# A minibinder for the DNA polymerase III chi subunit

An arginine projects from a helix of the Marinimicrobium DNA polymerase III chi subunit, offering a binder both a positive charge and a long, greasy stem. Here a 73-residue minibinder with four helices and a short tail is edited against that target. All structures and binding outcomes come from computer prediction, not laboratory measurement.

Target sequence: MNRIDFYILPSDAPEARWHFVGRLADKAARLGHRVLIAVDNAEQAQALDEHLWAQPEDSFLPHRRLGDTDAPAAAVEITDSEQCGDHRDVLINLRTAVPSHFEQFERLAEVVIQAPEVLKTTREHFSFYKSRGYPVRHQQL

Starting binder: RSRVDERFSAEEVDIVINMVLAKWVLSDEGAEEIDSLSLPELRARAREVIEEMSDEEFRAMLAEGRESRRGTL

In silico complex, binder last:
Amino acid sequence: MNRIDFYILPSDAPEARWHFVGRLADKAARLGHRVLIAVDNAEQAQALDEHLWAQPEDSFLPHRRLGDTDAPAAAVEITDSEQCGDHRDVLINLRTAVPSHFEQFERLAEVVIQAPEVLKTTREHFSFYKSRGYPVRHQQL
Amino acid sequence: RSRVDERFSAEEVDIVINMVLAKWVLSDEGAEEIDSLSLPELRARAREVIEEMSDEEFRAMLAEGRESRRGTL
Repeated sequence: MNRIDFYILPSDAPEARWHFVGRLADKAARLGHRVLIAVDNAEQAQALDEHLWAQPEDSFLPHRRLGDTDAPAAAVEITDSEQCGDHRDVLINLRTAVPSHFEQFERLAEVVIQAPEVLKTTREHFSFYKSRGYPVRHQQL
Repeated sequence: RSRVDERFSAEEVDIVINMVLAKWVLSDEGAEEIDSLSLPELRARAREVIEEMSDEEFRAMLAEGRESRRGTL
């Protein structure tokens, strides 16, 4: 674990959060990283999957659900559980809980919109990482 | 004393406002009040804070904000 980044968006819109996640995952994948995106449940996983496929025509991000061996391998995978597969590189956390195995990743990203429920969760996660002495940074947008 | 808009560009002011917002978002102190405000209200409050900054304080936060942007994956 080399660092934890909190990306603070100047928006309260859920769509801005999904858009930023797609841009972050795309950049990481293009740099040769493997990316796991963690969400709370299957409904969120499907919504994110559909959003990523509906990206503007000037961007395309190959991705699949974690454990979907019927789909082609992809650098970017989405999980709605605590399972991480063989990911060890980039974790993008959208879950309300701190990911159980986050320490095995090189980098962890928390993506924050200024909606009250997200802010409460963000503060709990930030406090947890800080109290454990992890190298936490914030990235304003 | 001149207003911040007259001393710094719109881009520079926006960066520093967003830094103030980010610091408030991550603080437990005053969280209930912060969470009760709309984003336009929060930005207005942040502007009041930056108007009271010295130019030195403003430039320091501006530099921090620019470095923060470079740290994105």

Edits are always in the binder, and the residues they contact belong to the target. Each variant is built on the best design so far and compared with it.

## The first helices and the target's R123

Hypothetically, would L26I leave this binder worse at gripping the target, or better? Neither, by prediction. In helix 1, leucine rests against the target's I8, F126 and H138. Isoleucine keeps the last two, apparently enough for this largely nonpolar patch. The starting design stays.

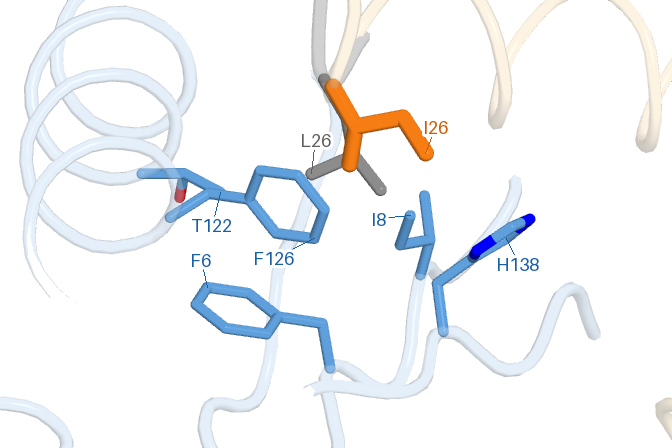
L26I beside the target's I8, F126 and H138, with the old side chain gray, the new one orange and target residues blue. Each close-up shows one of several predicted models, with close polar atoms joined by dashes; the text counts only contacts that most of the models share.

If the A31S variant were built, would it beat the best design so far? Probably not; it is predicted to fall short. This helix 2 alanine lies against the target's R123. A hydroxyl may suit that spot poorly, though the variant has no reliable docked structure to show it.

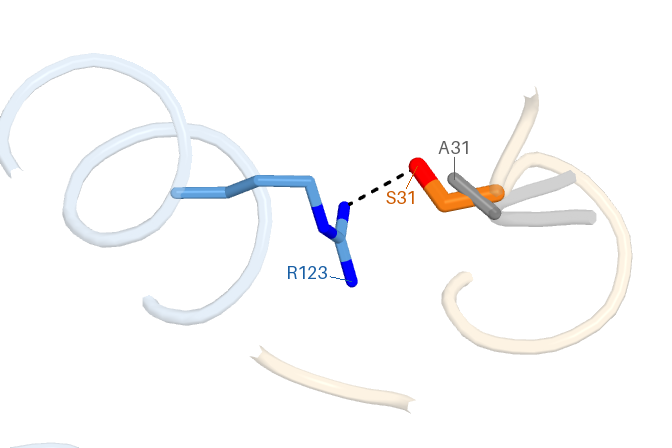
A31S beside the target's R123.

Suppose W24Y were swapped in. Would that be an upgrade? No, a predicted downgrade, with the binder's placement uncertain. The helix 1 tryptophan only grazes the target's R123, so contacts do not explain the loss.

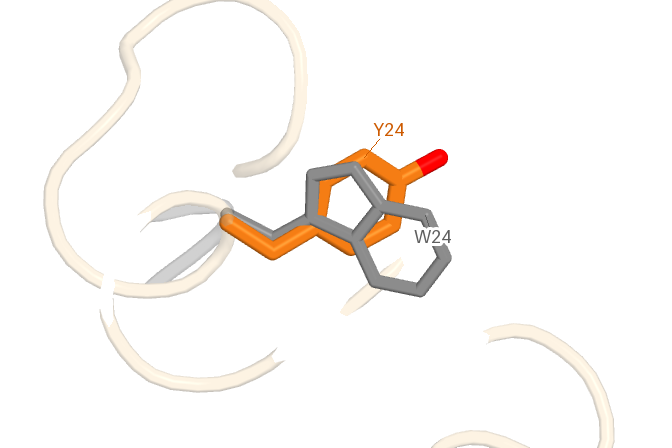
W24Y, with no target residue near enough to draw.

## The third helix and the tail

Would dropping I34M+L39K+T72L from the panel mean missing a better binder? No, predicted binding is about the same. Position 34 gives up a faint touch with the target's R123, and position 39 loses S11. In the tail, L72 hydrogen-bonds to Y7 through its backbone and leans on L24, perhaps compensating.

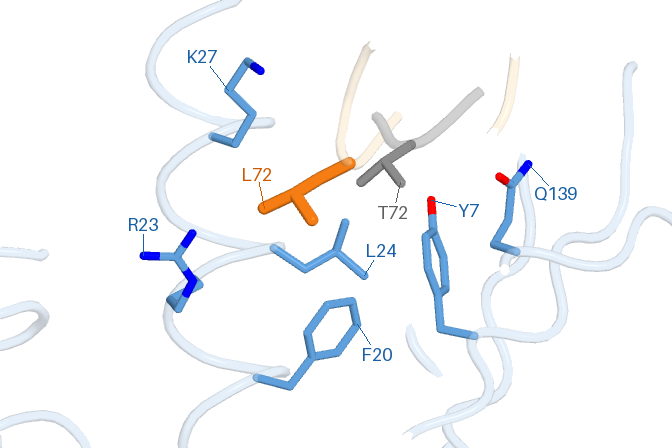
T72L among the target's Y7, F20 and L24.

Would I15Q+M19T+L39V help or hurt? It is expected to hurt. The original residues brush the target's Q140, cover H138 and Q140, and meet S11, respectively. The variant cannot be placed reliably, and no single edit can be blamed.

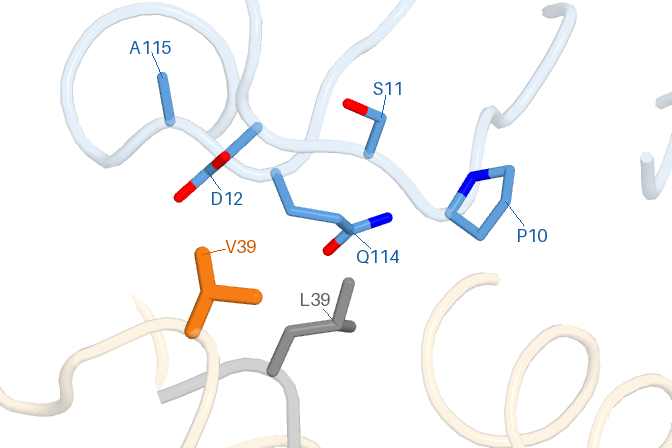
L39V near the target's S11, D12 and Q114.

Would L26I+L42R outdo the best design so far? Most likely, yes, and by a large predicted margin. In helix 3, L42 hardly reaches the target's Q114, whereas the longer arginine donates a hydrogen bond to its backbone. I26 again meets F126 and H138. Since L26I alone is neutral, the gain points to arginine, at least alongside I26. Both edits carry forward.

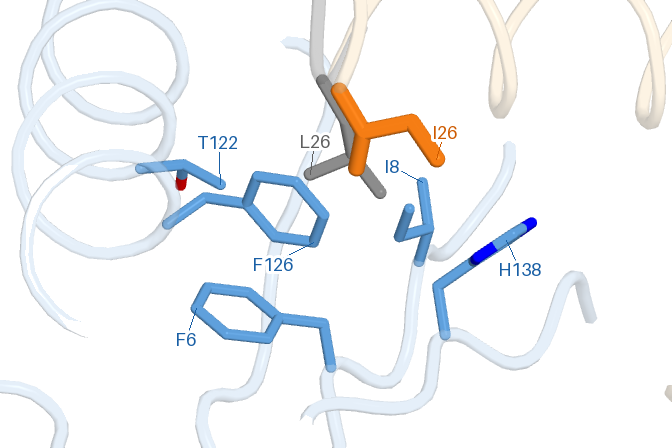
L26I beside the target's F126 and H138.

Is I15A+S27L+R42Y an upgrade? No, a large predicted downgrade, leaving no trustworthy complex. The edits shorten a marginal neighbor of the target's Q140, add bulk where the binder's loop backbone bonds to R123, and remove the arginine bonded to Q114. Any could contribute.

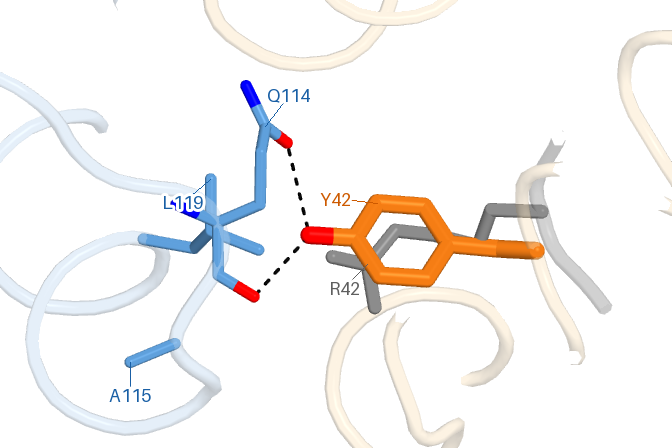
R42Y near the target's Q114, A115 and L119.

Would skipping S68E+T72Y forfeit a better binder? No, modelled binding is about equal. In helix 4, E68 keeps serine's hydrogen bond to the target's Q140 backbone. Y72 still meets F20, but trades threonine's backbone bonds to K27 and Q139 for a bond to R23, seemingly an even exchange.

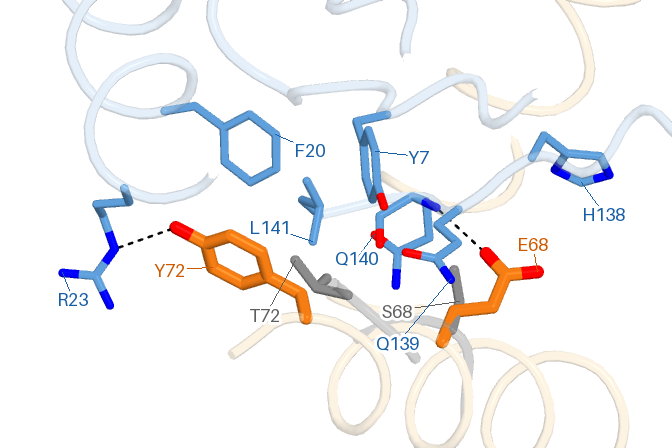
S68E+T72Y near the target's F20, R23, Q139 and Q140.

Would L39V alone strengthen or weaken the binder's hold on the target? It is predicted to weaken it. Leucine now spans the target's S11, D12 and Q114, while the shorter valine reaches only D12. The binder's A22 also loses Q140. Reach across these loops probably matters.

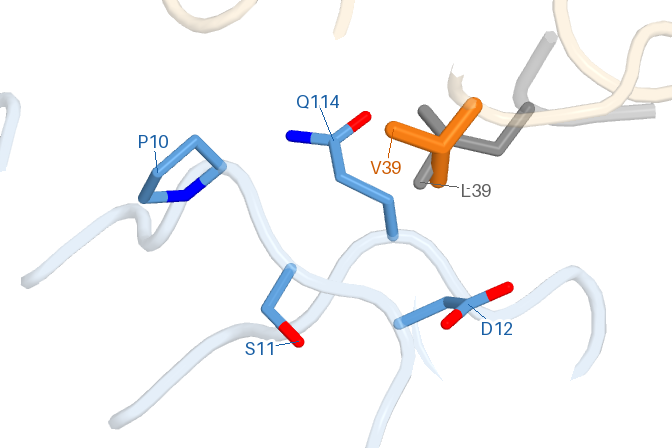
L39V beside the target's S11, D12 and Q114.

Would D35Y+L73M beat the best design so far? Probably not; they are predicted to be even. In helix 2, aspartate's salt bridge to the target's R123 becomes a tyrosine hydrogen bond with side-chain packing, plausibly a fair substitute. The terminal residue shifts from L24 toward A28, staying near K27.

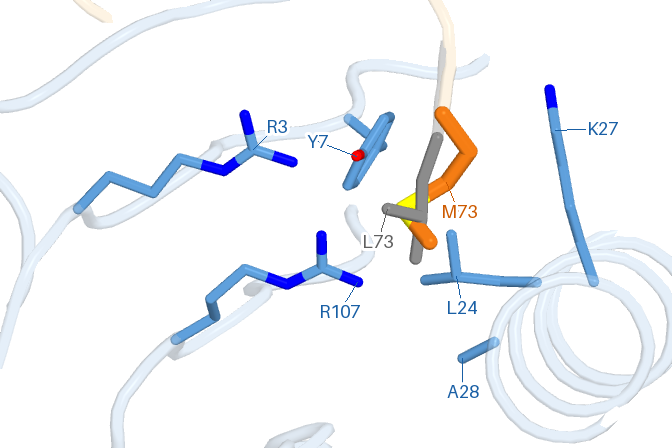
L73M near the target's L24, K27 and A28.

## Along the target's strands and loops

Suppose N18L+R42Q were swapped in. Would binding improve? No, it is predicted to fall sharply, and the docking becomes uncertain. Before the edits, the binder's N18 sits against the target's P10 and Q140, and R42 bonds to Q114. Lost polarity at the first or lost reach at the second could be responsible.

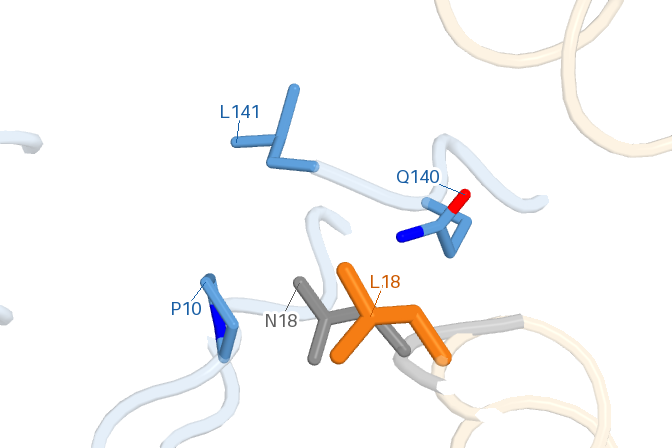
N18L near the target's P10, Q140 and L141.

Would leaving out I26M+S27T+R69E mean missing a better binder? No, predicted binding declines steeply. M26 adds contacts with the target's I8 and V112, and position 69 stays peripheral. However, the binder's positions 24 and 27 both lose their backbone bonds to R123. Extra packing may not repay a disturbed loop, though no edit is isolated.

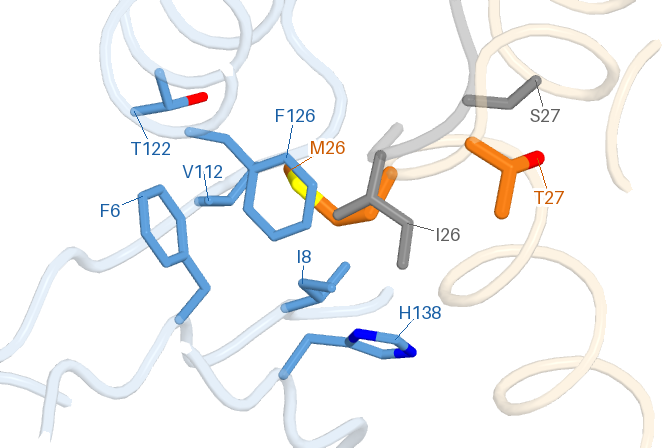
I26M+S27T near the target's I8, V112, F126 and H138.

Hypothetically, would N18S+A22P+L39K give a stronger binder or a weaker one? A much weaker one, by prediction, with no dependable binding arrangement. The original residues touch the target's P10, I8 and S11, respectively, among others. Proline cannot donate a backbone hydrogen bond and may distort helix 1, but it shares suspicion with the other edits.

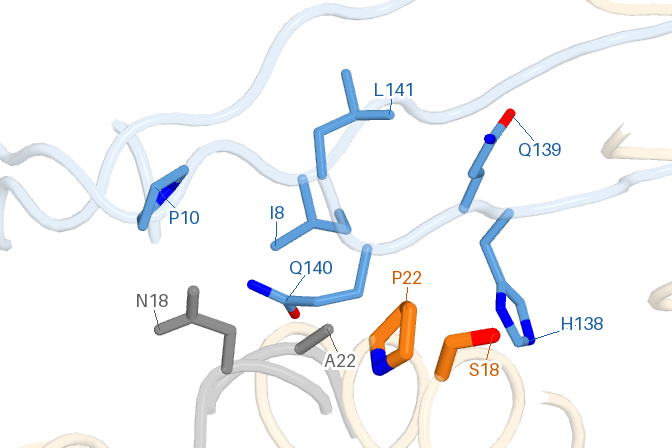
N18S+A22P near the target's I8, P10 and Q140.

If built, would M19Y+D35G+R42K win? Probably not; the prediction is a tie. Y19 retains methionine's contact with the target's Q140. Glycine gives up the R123 salt bridge, while lysine loses the Q114 bond and brings its positive charge near R123. The contacts do not explain why these losses cost so little.

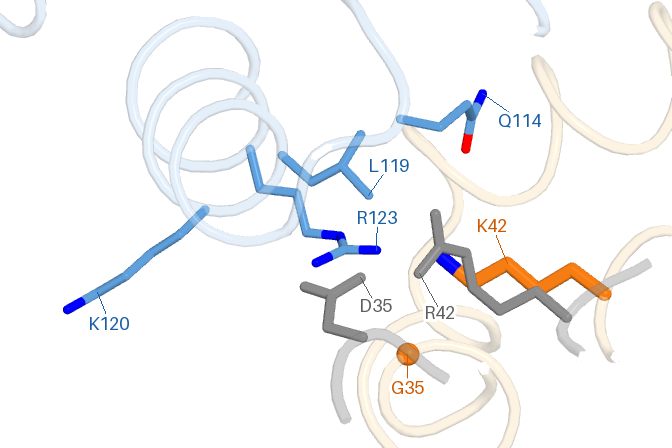
D35G+R42K near the target's Q114, L119 and R123.

Is G71H an upgrade? No, more of a wash in the model. The tail glycine bonds to the target's Q139 through its backbone, whereas histidine merely brushes it. The binder's T72 also loses its Q139 bond, suggesting these bonds contribute little.

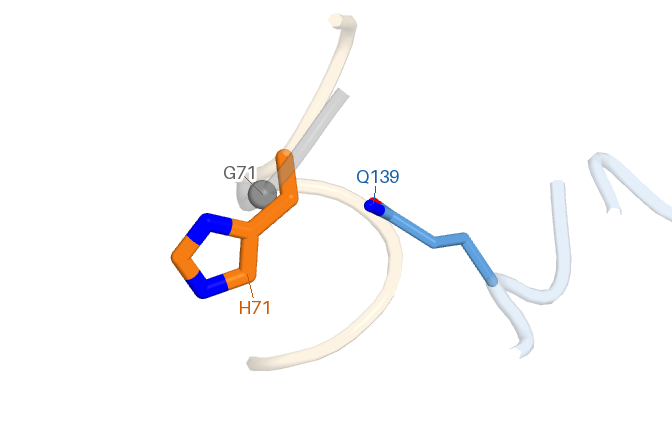
G71H beside the target's Q139.

Would omitting A22F+S68T+G71Q sacrifice a better binder? No, expected binding is similar. F22 adds the target's H138 to alanine's I8 and Q140 contacts. T68 loses the hydrogen bond to Q140, and Q71 makes no lasting contact. Gains and losses may cancel.

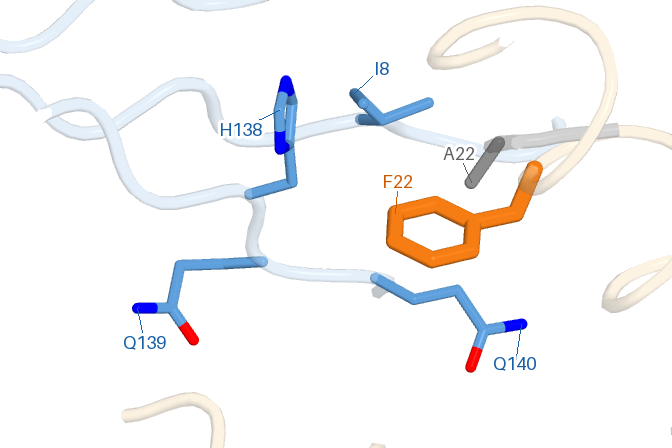
A22F against the target's I8, H138 and Q140.

## Helix 1 and the loop that follows

Would M19Y+V25A+G71H help or hurt? It is predicted to help, and all three edits carry forward. Y19 stays on the target's Q140, and H71 skims Y7 and Q139. A25 sheds valine's L119 and T122 contacts but keeps I8 and the backbone bond to R123. A smaller side chain may seat the helix better, but V25A is never tested alone.

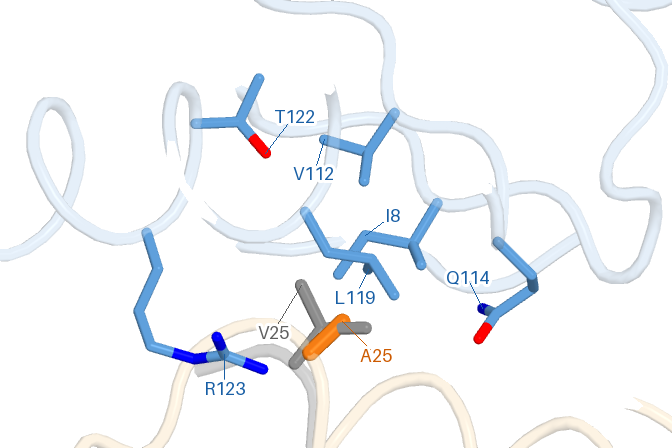
V25A near the target's I8, L119, T122 and R123.

Would D28E beat the best design so far? Most likely, yes; predicted binding improves, and the edit is kept. The loop aspartate hydrogen-bonds to the target's S127. Glutamate, one carbon longer, lies against R123 instead. Its reach and opposite charge plausibly suit the arginine, although no salt bridge appears.

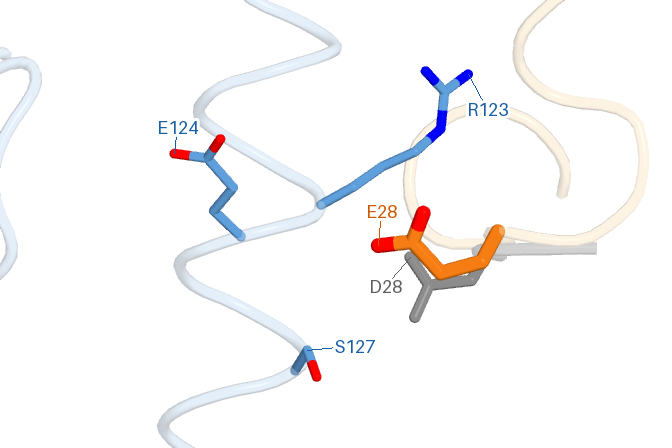
D28E near the target's R123, E124 and S127.

## What this target wants

The best design overall is M19Y+V25A+L26I+D28E+L42R+G71H. It has a confidently modelled interface and is predicted to bind far better than the start.

Final binder: RSRVDERFSAEEVDIVINYVLAKWAISEEGAEEIDSLSLPERRARAREVIEEMSDEEFRAMLAEGRESRRHTL

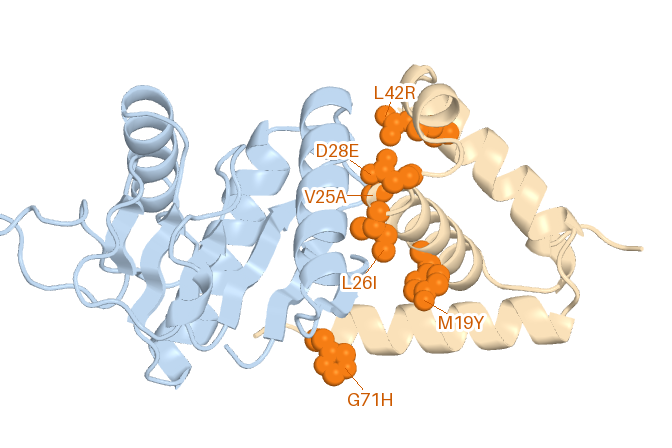
The final complex, with the target pale blue, the binder pale orange and changed side chains as orange spheres.

The predictions favor surrounding the target's R123. The binder offers it backbone hydrogen bonds from W24 and S27, glutamate at 28, alanine at 31 and a salt bridge from D35, although that bridge appears replaceable.

The target's I8, F126 and H138 take nonpolar side chains: alanines at binder positions 22 and 25, and isoleucine or leucine at 26. At the target's S11, D12 and Q114, the predictions favor leucine at 39 and a long hydrogen-bond donor at 42, with arginine the best supported. The binder's N18 and Y19 cover the target's P10 and Q140, while position 68 and the tail tolerate varied side chains.

The clearest edits to avoid are A31S, W24Y and L39V, each predicted to weaken binding on its own. Edits at 15, 18 or 27, proline at 22, and tyrosine or glutamine at 42 also warrant caution, though they are tested only in combinations.